# Mutating a minibinder against a Tateyamaria STAS/SEC14 domain-containing protein

The target, a STAS/SEC14 domain-containing protein from Tateyamaria, or possibly one domain of it: MPVQFRILPNRGLVVVRYTGHVAIEDTMRATRAYVSHPHYAPGQKQLVDFSGVTSYEKDYVRFMQMQAQKAGRFSSSRMQSLVVYIAPSPISQELASLFFKSWNDVHAVVPIVQDCEIEALTLLGEADETVDTLLTPAAGRQALQ

The starting minibinder: DFNKDFRRQAKYVLDLLAKGKYSLATVTVLRNFVEIVDLSEEEKKKLQSILDAMEEQYKRKNQ

Folding the sequences together gives this model.
């Protein structure tokens, strides 16, 4: 799957992994699935893993439209979400920078870019985990489909 | 080349968004993209003027 996510409501966290080519439509589909998920709650921390990204769709108008609509959805509550991007490669840094700049002055989102998984997990208080362990429930992994 | 024709496409997208439901956060993100894209100062001014109108419209409806 090009975008997979898992909500850990007991930790107030959603973990998202991108692999391969990042398409705007796949990102929008994942966002719709997240905000409609029974375990979604405003203000959940987000760990967004771009380490597997090899390329992304370079359409600034579509990217702008997507981020503007997300800002409207996330700003409907007074809660703030800490969003930590894992971006260890040059292409992942490019993509993370675009997301980061789009959130400038948006009160609902506090974005942070980290260049490795360990630092991102430490920031979130999840240093005993990996992205893989956070995405792999004992029984419920198939529910994301 | 992905900056090509951005101004024309961006205006169309802004006009569509202005007709729908949006928030001040929506306008803020749109302003961020006007500053990210490599546009002339004249082009930025035209797009920011549309965004100023959208912000004023929101404030009138939601005070």
């Amino acid at each position: 799957m090009p975008v997979q996510f898992r909500i850990l409501p007991n930790r107030g966290l959603v973990v998202v992994r991108y692999t391969g080519h990042v398409a705007i439509e796949d990102t929008m589909r994942a966002t719709r699935a997240y905000v409609s998920h029974p375990h979604y709650a405003p203000g959940q921390k987000q760990l967004v893993d771009f380490s597997g990204v090899t390329s992304y769709e370079k359409d600034y108008v579509r990217f702008m439209q997507m981020q503007a609509q997300k800002a409207g959805r996330f700003s409907s509550s007074r809660m703030q979400s800490l969003v930590v991007y894992i971006a260890p490669s040059p292409i992942s840094q490019e993509l993370a920078s675009l997301f980061f700049k789009s959130w400038n002055d948006v009160h609902a989102v506090v974005p942070i870019v980290q260049d490795c998984e360990i630092e991102a997990l430490t920031l979130l208080g999840e240093a005993d985990e990996t992205v893989d362990t956070l995405l792999t429930p004992a029984a419920g992994r198939q529910a994301l489909q | 080349d992905f900056n090509k024709d951005f101004r024309r496409q961006a205006k169309y997208v802004l006009d569509l968004l202005a007709k729908g439901k949006y928030s001040l956060a929506t306008v803020t993100v749109l302003r961020n993209f006007v500053e990210i894209v490599d546009l002339s100062e004249e082009e930025k001014k035209k797009l920011q003027s549309i965004l100023d109108a959208m912000e004023e419209q929101y404030k009138r409806k939601n005070q």

All structures and binding outcomes described here were predicted by computation, and none was measured in an experiment.

## Step 1: I36Q

Predicted binding was much weaker with I36Q, and the starting design remained the running best. Ile36, on the binder's second helix, had rested against target Lys101, whereas the mutant could not be placed reliably on the target. Lysine has a long hydrocarbon stem beneath its charge, which probably suited isoleucine better than a polar amide.

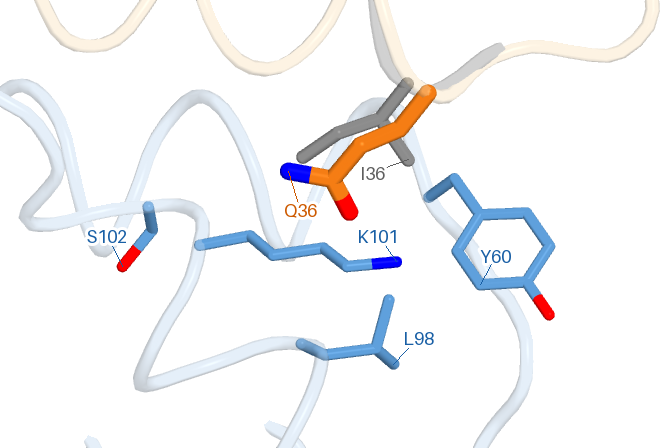
I36Q near target Tyr60, Leu98, Lys101 and Ser102, with the old side chain in gray, the new one in orange and target residues in blue. Dashes in these pictures mark polar contacts in a single prediction; the text goes by what most predictions agree on, which may be fewer bonds.

## Step 2: N3V

N3V left the ranking essentially unchanged and was not kept. Asn3, in the binder's opening loop, had only grazed target Tyr60, and valine made no lasting contact. Nearby, binder Phe2 traded target Lys58 for Val61 and Met64, Asp5 reached Val61, and Phe6 left Tyr60 and Val61. This end of the binder could apparently rearrange at little cost.

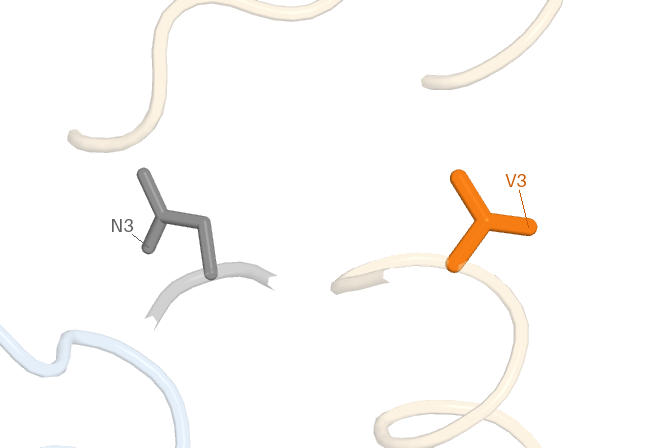
N3V, with the old binder laid onto the new pose and no target residue close enough to be drawn.

## Step 3: D5P and S23N

Together, D5P and S23N gave a better predicted binder, which became the running best. Binder Ser23, in the loop before the second helix, had merely brushed target Gly72, but asparagine hydrogen-bonded to its backbone. Position 5, in the first helix, had no steady contact before or after, and binder Phe2 lost target Lys58. The hydrogen bond was the most visible explanation, although proline may have helped by stiffening the start of its helix.

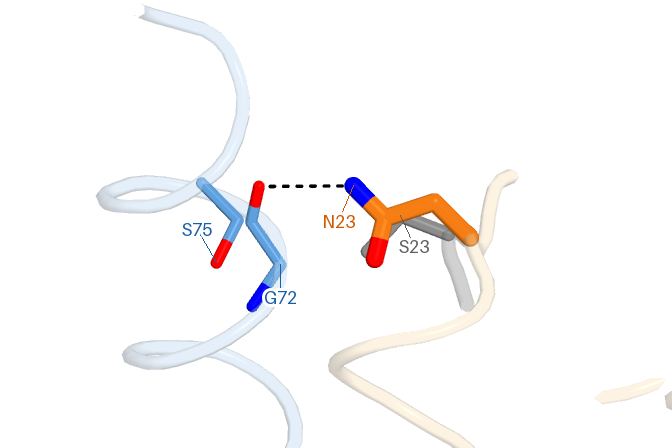
S23N beside target Gly72 and Ser75.

## Step 4: V37L

The mutation V37L was predicted to be harmless but brought no gain, so it was set aside. Val37, just beyond the binder's second helix, had lightly touched target Tyr60. Leucine lost that touch, while binder Asn23 added packing against target Gly72. Little seemed to depend on so marginal a contact.

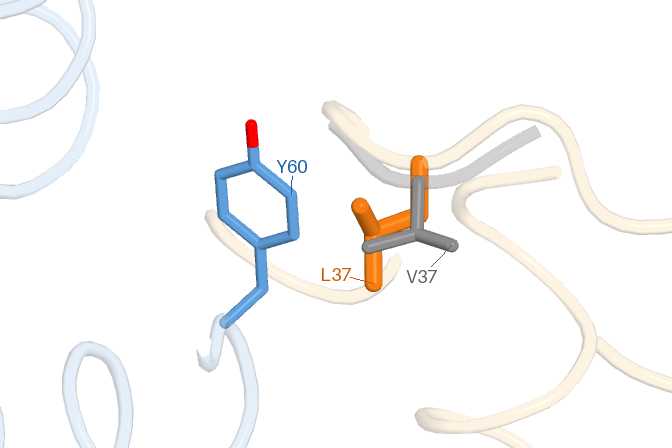
V37L beside target Tyr60.

## Step 5: T26G and L30K

Combining T26G with L30K was predicted to diminish binding sharply, and the pair was dropped. On the binder's second helix, Thr26 had lain against target Ala68, and Leu30 against Met64 and Ala68. No trustworthy complex emerged for the mutant. Glycine removed a side chain and tends to loosen helices, while lysine brought charge to a nonpolar patch, so either could have been responsible.

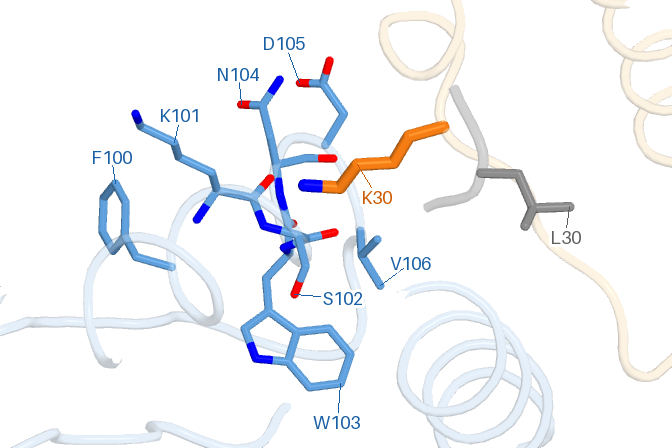
L30K, with the variant laid onto the earlier design's pose and target residues Phe100 through Val106 drawn.

## Step 6: F6W and N23Y

The design carrying F6W and N23Y ranked far lower and was discarded. Phe6, on the binder's first helix, had contacted target Tyr60 and Val61, and Asn23 had supplied the hydrogen bond to Gly72. The mutant's position on the target was uncertain. Both replacements were bulkier, and tyrosine lacked asparagine's amide, but their effects could not be separated.

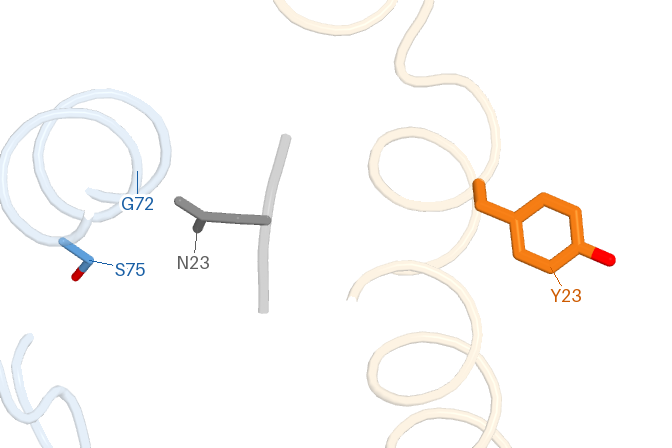
N23Y near target Gly72 and Ser75, with the variant laid onto the earlier design's pose.

## Step 7: F2Y

With F2Y, predicted binding was about the same, and the running best stood. Phe2, in the binder's opening loop, no longer had a steady target contact, whereas tyrosine settled against target Tyr60. An extra aromatic contact from a probably mobile chain end seemed to be worth little.

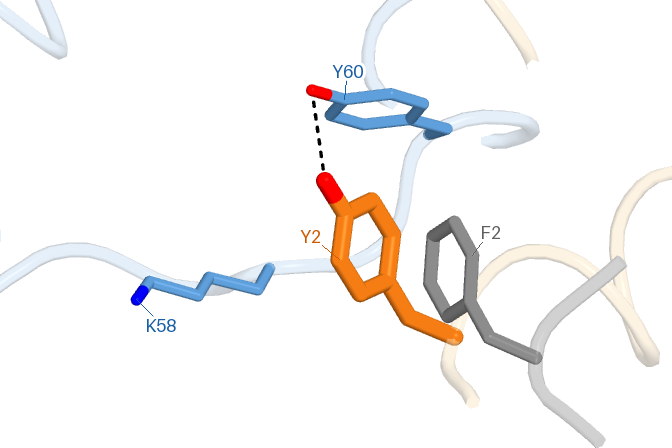
F2Y near target Lys58 and Tyr60.

## Step 8: T26N

T26N was predicted to be very harmful and was not retained. Binder Thr26 had packed against target Ala68, but with asparagine no dependable binding arrangement was found. Threonine branches close to the backbone and carries a methyl group, which may have fitted against the small alanine in a way that a polar amide could not.

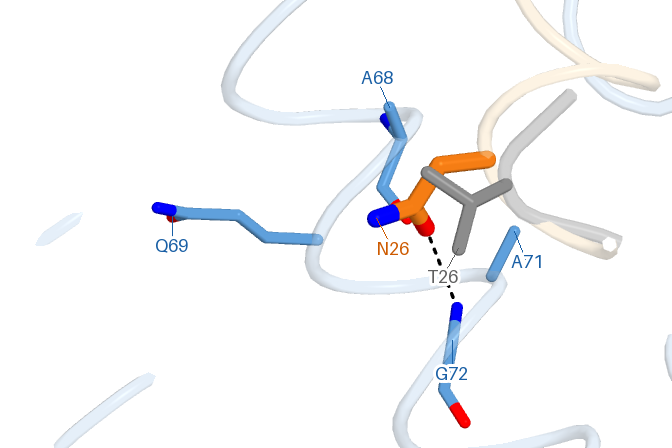
T26N near target Ala68, Gln69, Ala71 and Gly72.

## Step 9: N32Q

N32Q made a far poorer predicted binder and was also dropped. From the binder's second helix, Asn32 had hydrogen-bonded to the target backbone at Ser102 and Asn104, where a helix gives way to a loop. Glutamine offered the same amide one carbon farther out, yet the complex could no longer be modelled with confidence. Backbone partners have little freedom to move, so exact reach probably mattered.

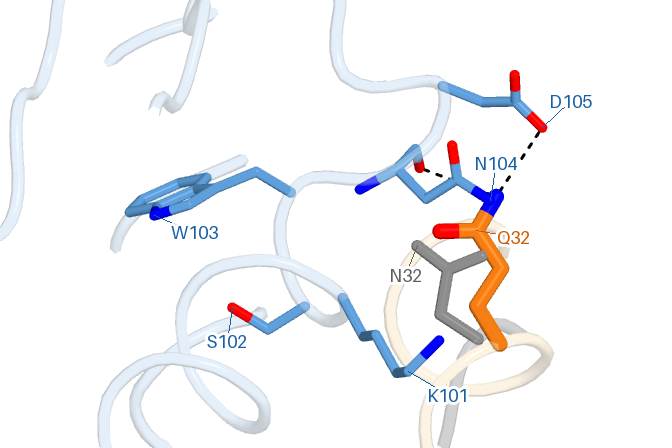
N32Q beside target Lys101, Ser102, Trp103, Asn104 and Asp105.

## Step 10: Q9A

Q9A was predicted to boost binding greatly and was carried forward in the running best. Gln9, on the binder's first helix, had pressed against target Val61, while alanine only skimmed Val61 and Met64.

The helix's other contacts changed with it. Binder Arg8 formed a salt bridge with target Asp59 and packed against Val61, and binder Tyr12 met target Gln65. Binder Phe6 and Val13 both left Val61, and Val13 also left Met64. Shortening the side chain plausibly let the helix settle into a more favorable position.

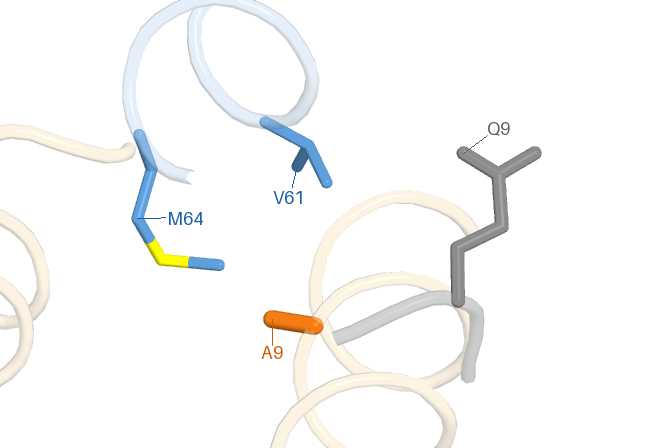
Q9A near target Val61 and Met64, with the old binder laid onto the new pose.

## Step 11: N23L

Predicted binding was weaker after N23L, so asparagine stayed. Leucine lay against target Gly72 and Ser75 but could not make the hydrogen bond to the Gly72 backbone, and binder Ala25 lost its contact with target Ala71. Nonpolar packing appeared to be a poor exchange for the polar interaction at this loop position.

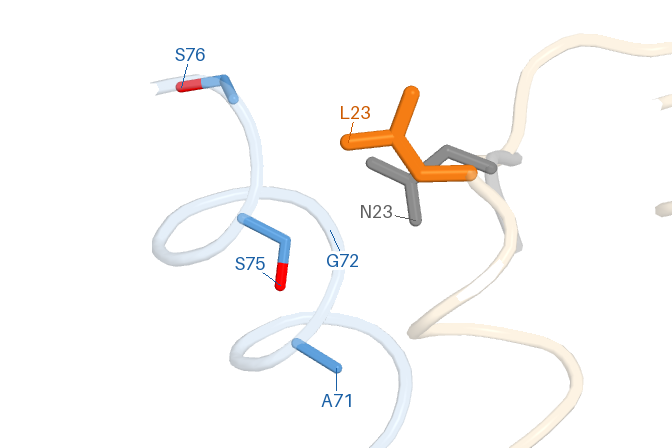
N23L near target Ala71, Gly72, Ser75 and Ser76.

## Step 12: R8I and T28G

The pair R8I and T28G ranked lower and was not adopted. At binder position 8, isoleucine still touched target Val61 but gave up the salt bridge to Asp59. On the second helix, Thr28 had contacted target Asp105 and Val106, whereas glycine hardly reached Val106. Binder Asn23 gained a hydrogen bond to target Ser75, but the lost charge pair, the flexible glycine or both apparently outweighed it.

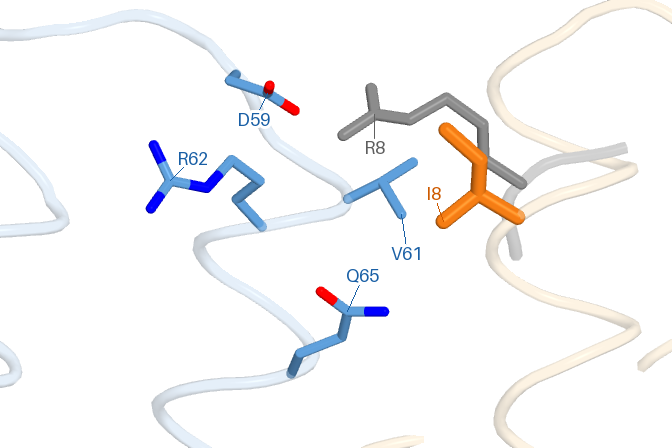
R8I near target Asp59, Val61, Arg62 and Gln65.

## Step 13: Y12K and V29L

Y12K with V29L was predicted to be strongly harmful, and neither was kept. Binder Lys12 preserved tyrosine's contact with target Gln65 and added a hydrogen bond to it. On the second helix, Leu29 retained valine's contacts with target Gln67, Ala68 and Ala71 and also reached Ser102 and Trp103.

However, binder Thr26 lost target Ala68, and binder Asn32 lost a backbone hydrogen bond that it made to target Lys101 in the running best. The larger leucine may have displaced its neighbors, though a cost from replacing Tyr12 could not be excluded.

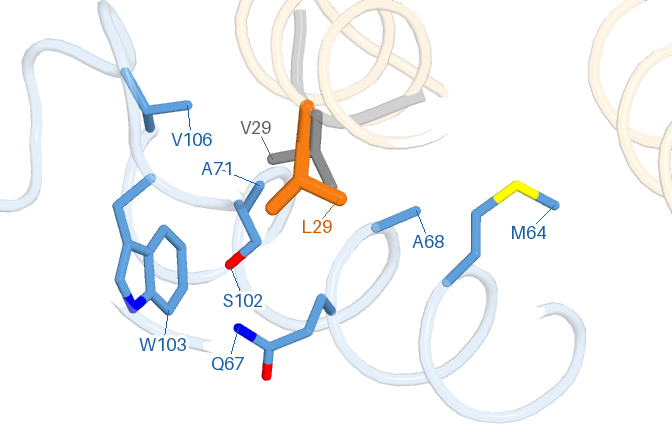
V29L among target Met64, Gln67, Ala68, Ala71, Ser102, Trp103 and Val106.

## Step 14: N23D and L30Q

Predicted binding became much weaker with N23D and L30Q, leaving the running best in place. Binder Asp23 only brushed target Gly72 and Ser75, and unlike asparagine, a charged aspartate cannot donate a hydrogen bond to a backbone carbonyl. Binder Gln30 still lay against target Met64 and Ala68, but brought a polar group to that nonpolar surface. Either change could have been costly.

Elsewhere, binder Tyr12 reached target Met64, Thr26 exchanged packing on Ala68 for a hydrogen bond to its backbone, and Ile36 lost a contact with target Leu98.

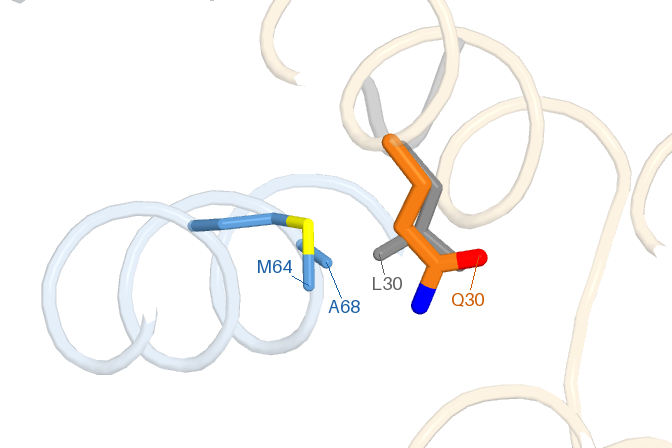
L30Q beside target Met64 and Ala68.

## Step 15: V29M and N32H

V29M and N32H produced a poorer predicted binder that was not taken further. Like leucine before it, methionine at binder position 29 kept valine's contacts and extended to target Ser102 and Trp103. Binder His32 hydrogen-bonded to and packed against target Asn104, but lacked asparagine's bonds to the Lys101 and Ser102 backbone. That loss offered a likely explanation, although crowding by methionine may have contributed.

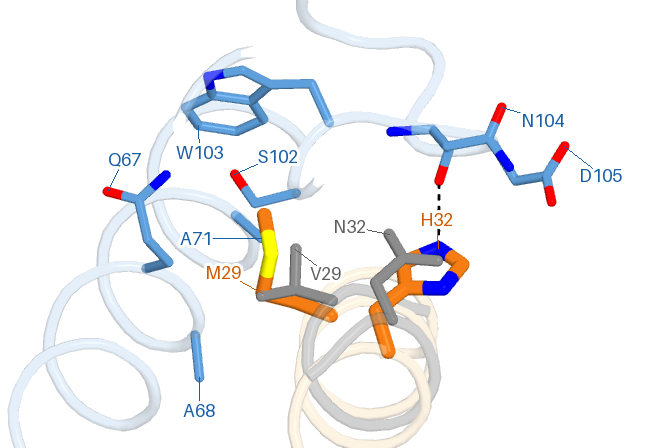
V29M and N32H near target Gln67, Ala68, Ala71, Ser102, Trp103, Asn104 and Asp105.

## Step 16: T28I

T28I made no real difference to predicted binding and was left behind. Isoleucine at binder position 28 touched target Asp105 and Val106 as threonine had, although binder Ile36 lost target Leu98. The threonine hydroxyl seemed unnecessary beside this target loop.

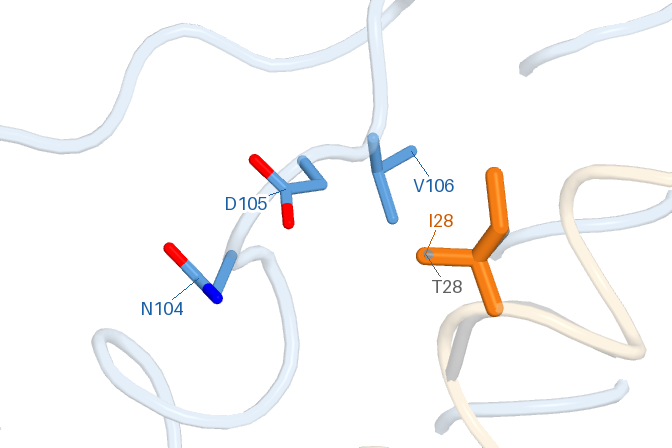
T28I beside target Asn104, Asp105 and Val106.

## Step 17: T26V

The T26V mutant ranked about level with the running best and did not replace it. Valine, nearly identical to threonine in shape, preserved the binder's contact with target Ala68. Set beside the large predicted loss with asparagine, this suggested that a compact, branched shape mattered more here than hydrogen bonding.

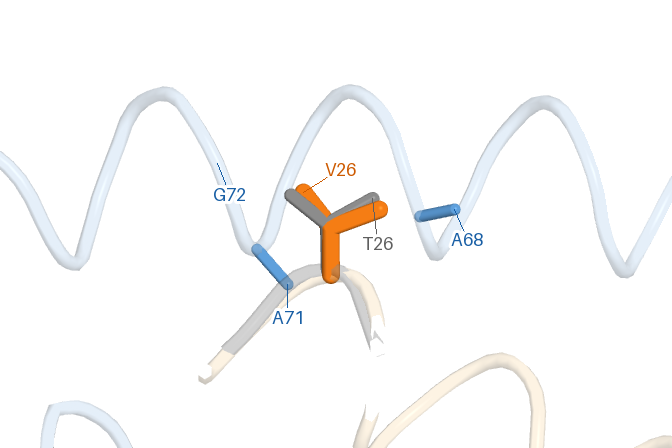
T26V near target Ala68, Ala71 and Gly72.

## Step 18: T28A and L47F

The combination of T28A and L47F was predicted to be helpful and became the running best. Binder Ala28 kept the contact with target Asp105 but gave up Val106. On the binder's third helix, Leu47 had made no steady target contact, whereas phenylalanine reached target Met64. Binder Ala9, Asn32 and Ile36 also gained packing against target Val61, Asn104 and Tyr60, respectively.

Aromatic rings pack well against methionine, and alanine favors helices, so either mutation could have contributed.

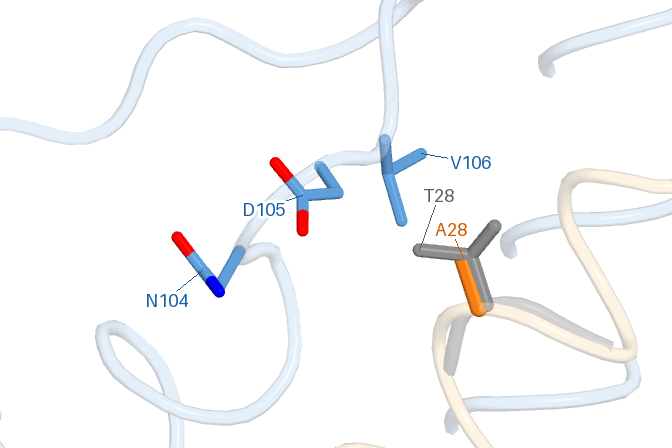
T28A beside target Asn104, Asp105 and Val106.

## The resulting design

The best design overall carried D5P, Q9A, S23N, T28A and L47F. It ranked far higher than the starting design, and its interface was predicted with confidence.

Its sequence: DFNKPFRRAAKYVLDLLAKGKYNLATVAVLRNFVEIVDLSEEEKKKFQSILDAMEEQYKRKNQ

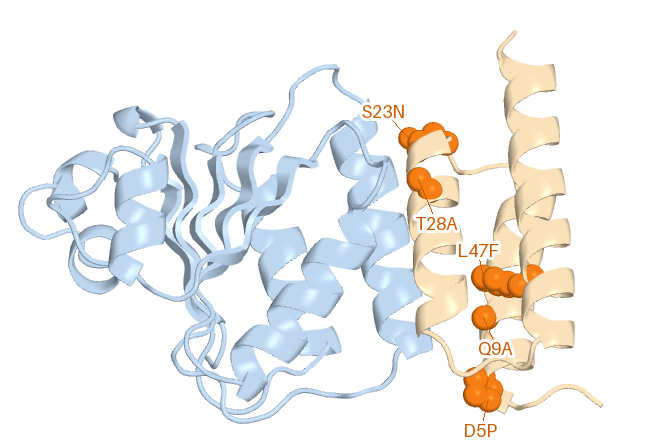
The whole final complex, with the target in pale blue, the binder in pale orange and side chains that differ from the start as orange spheres.

## What this target wants from a binder

The predictions favored a largely nonpolar face on the binder's second helix, laid against the target helix that runs from Tyr60 to Ala71. Binder Ala25 met target Ala71, Thr26 met Ala68, Val29 touched Gln67, Ala68 and Ala71, and Leu30 covered Met64 and Ala68. Binder Phe33, never varied, contacted target Phe63, Met64, Gln67 and Ser102, while Ile36 lay against Tyr60 and Leu98. Position 26 suited threonine or valine, and position 36 favored isoleucine over glutamine. Designs with a larger residue at 29 or a polar one at 30 ranked lower, though each carried another mutation.

Around this core, the predictions favored asparagines that bonded to the target backbone: binder Asn23 to Gly72, and Asn32 to Lys101, Ser102 and Asn104. Every replacement of either asparagine, alone or in a pair, ranked lower. On the binder's first helix, the small Ala9 was favored opposite target Val61, with Arg8 paired with target Asp59 and Tyr12 against Gln65. Binder Phe47 extended the cover over target Met64, although its benefit was not isolated. Binder positions 2, 3, 28 and 37 tolerated some variation.

The changes to avoid, by these predictions, were polar replacements in the nonpolar core, possibly glycine in the second helix, and added bulk or reach that sacrificed a backbone hydrogen bond.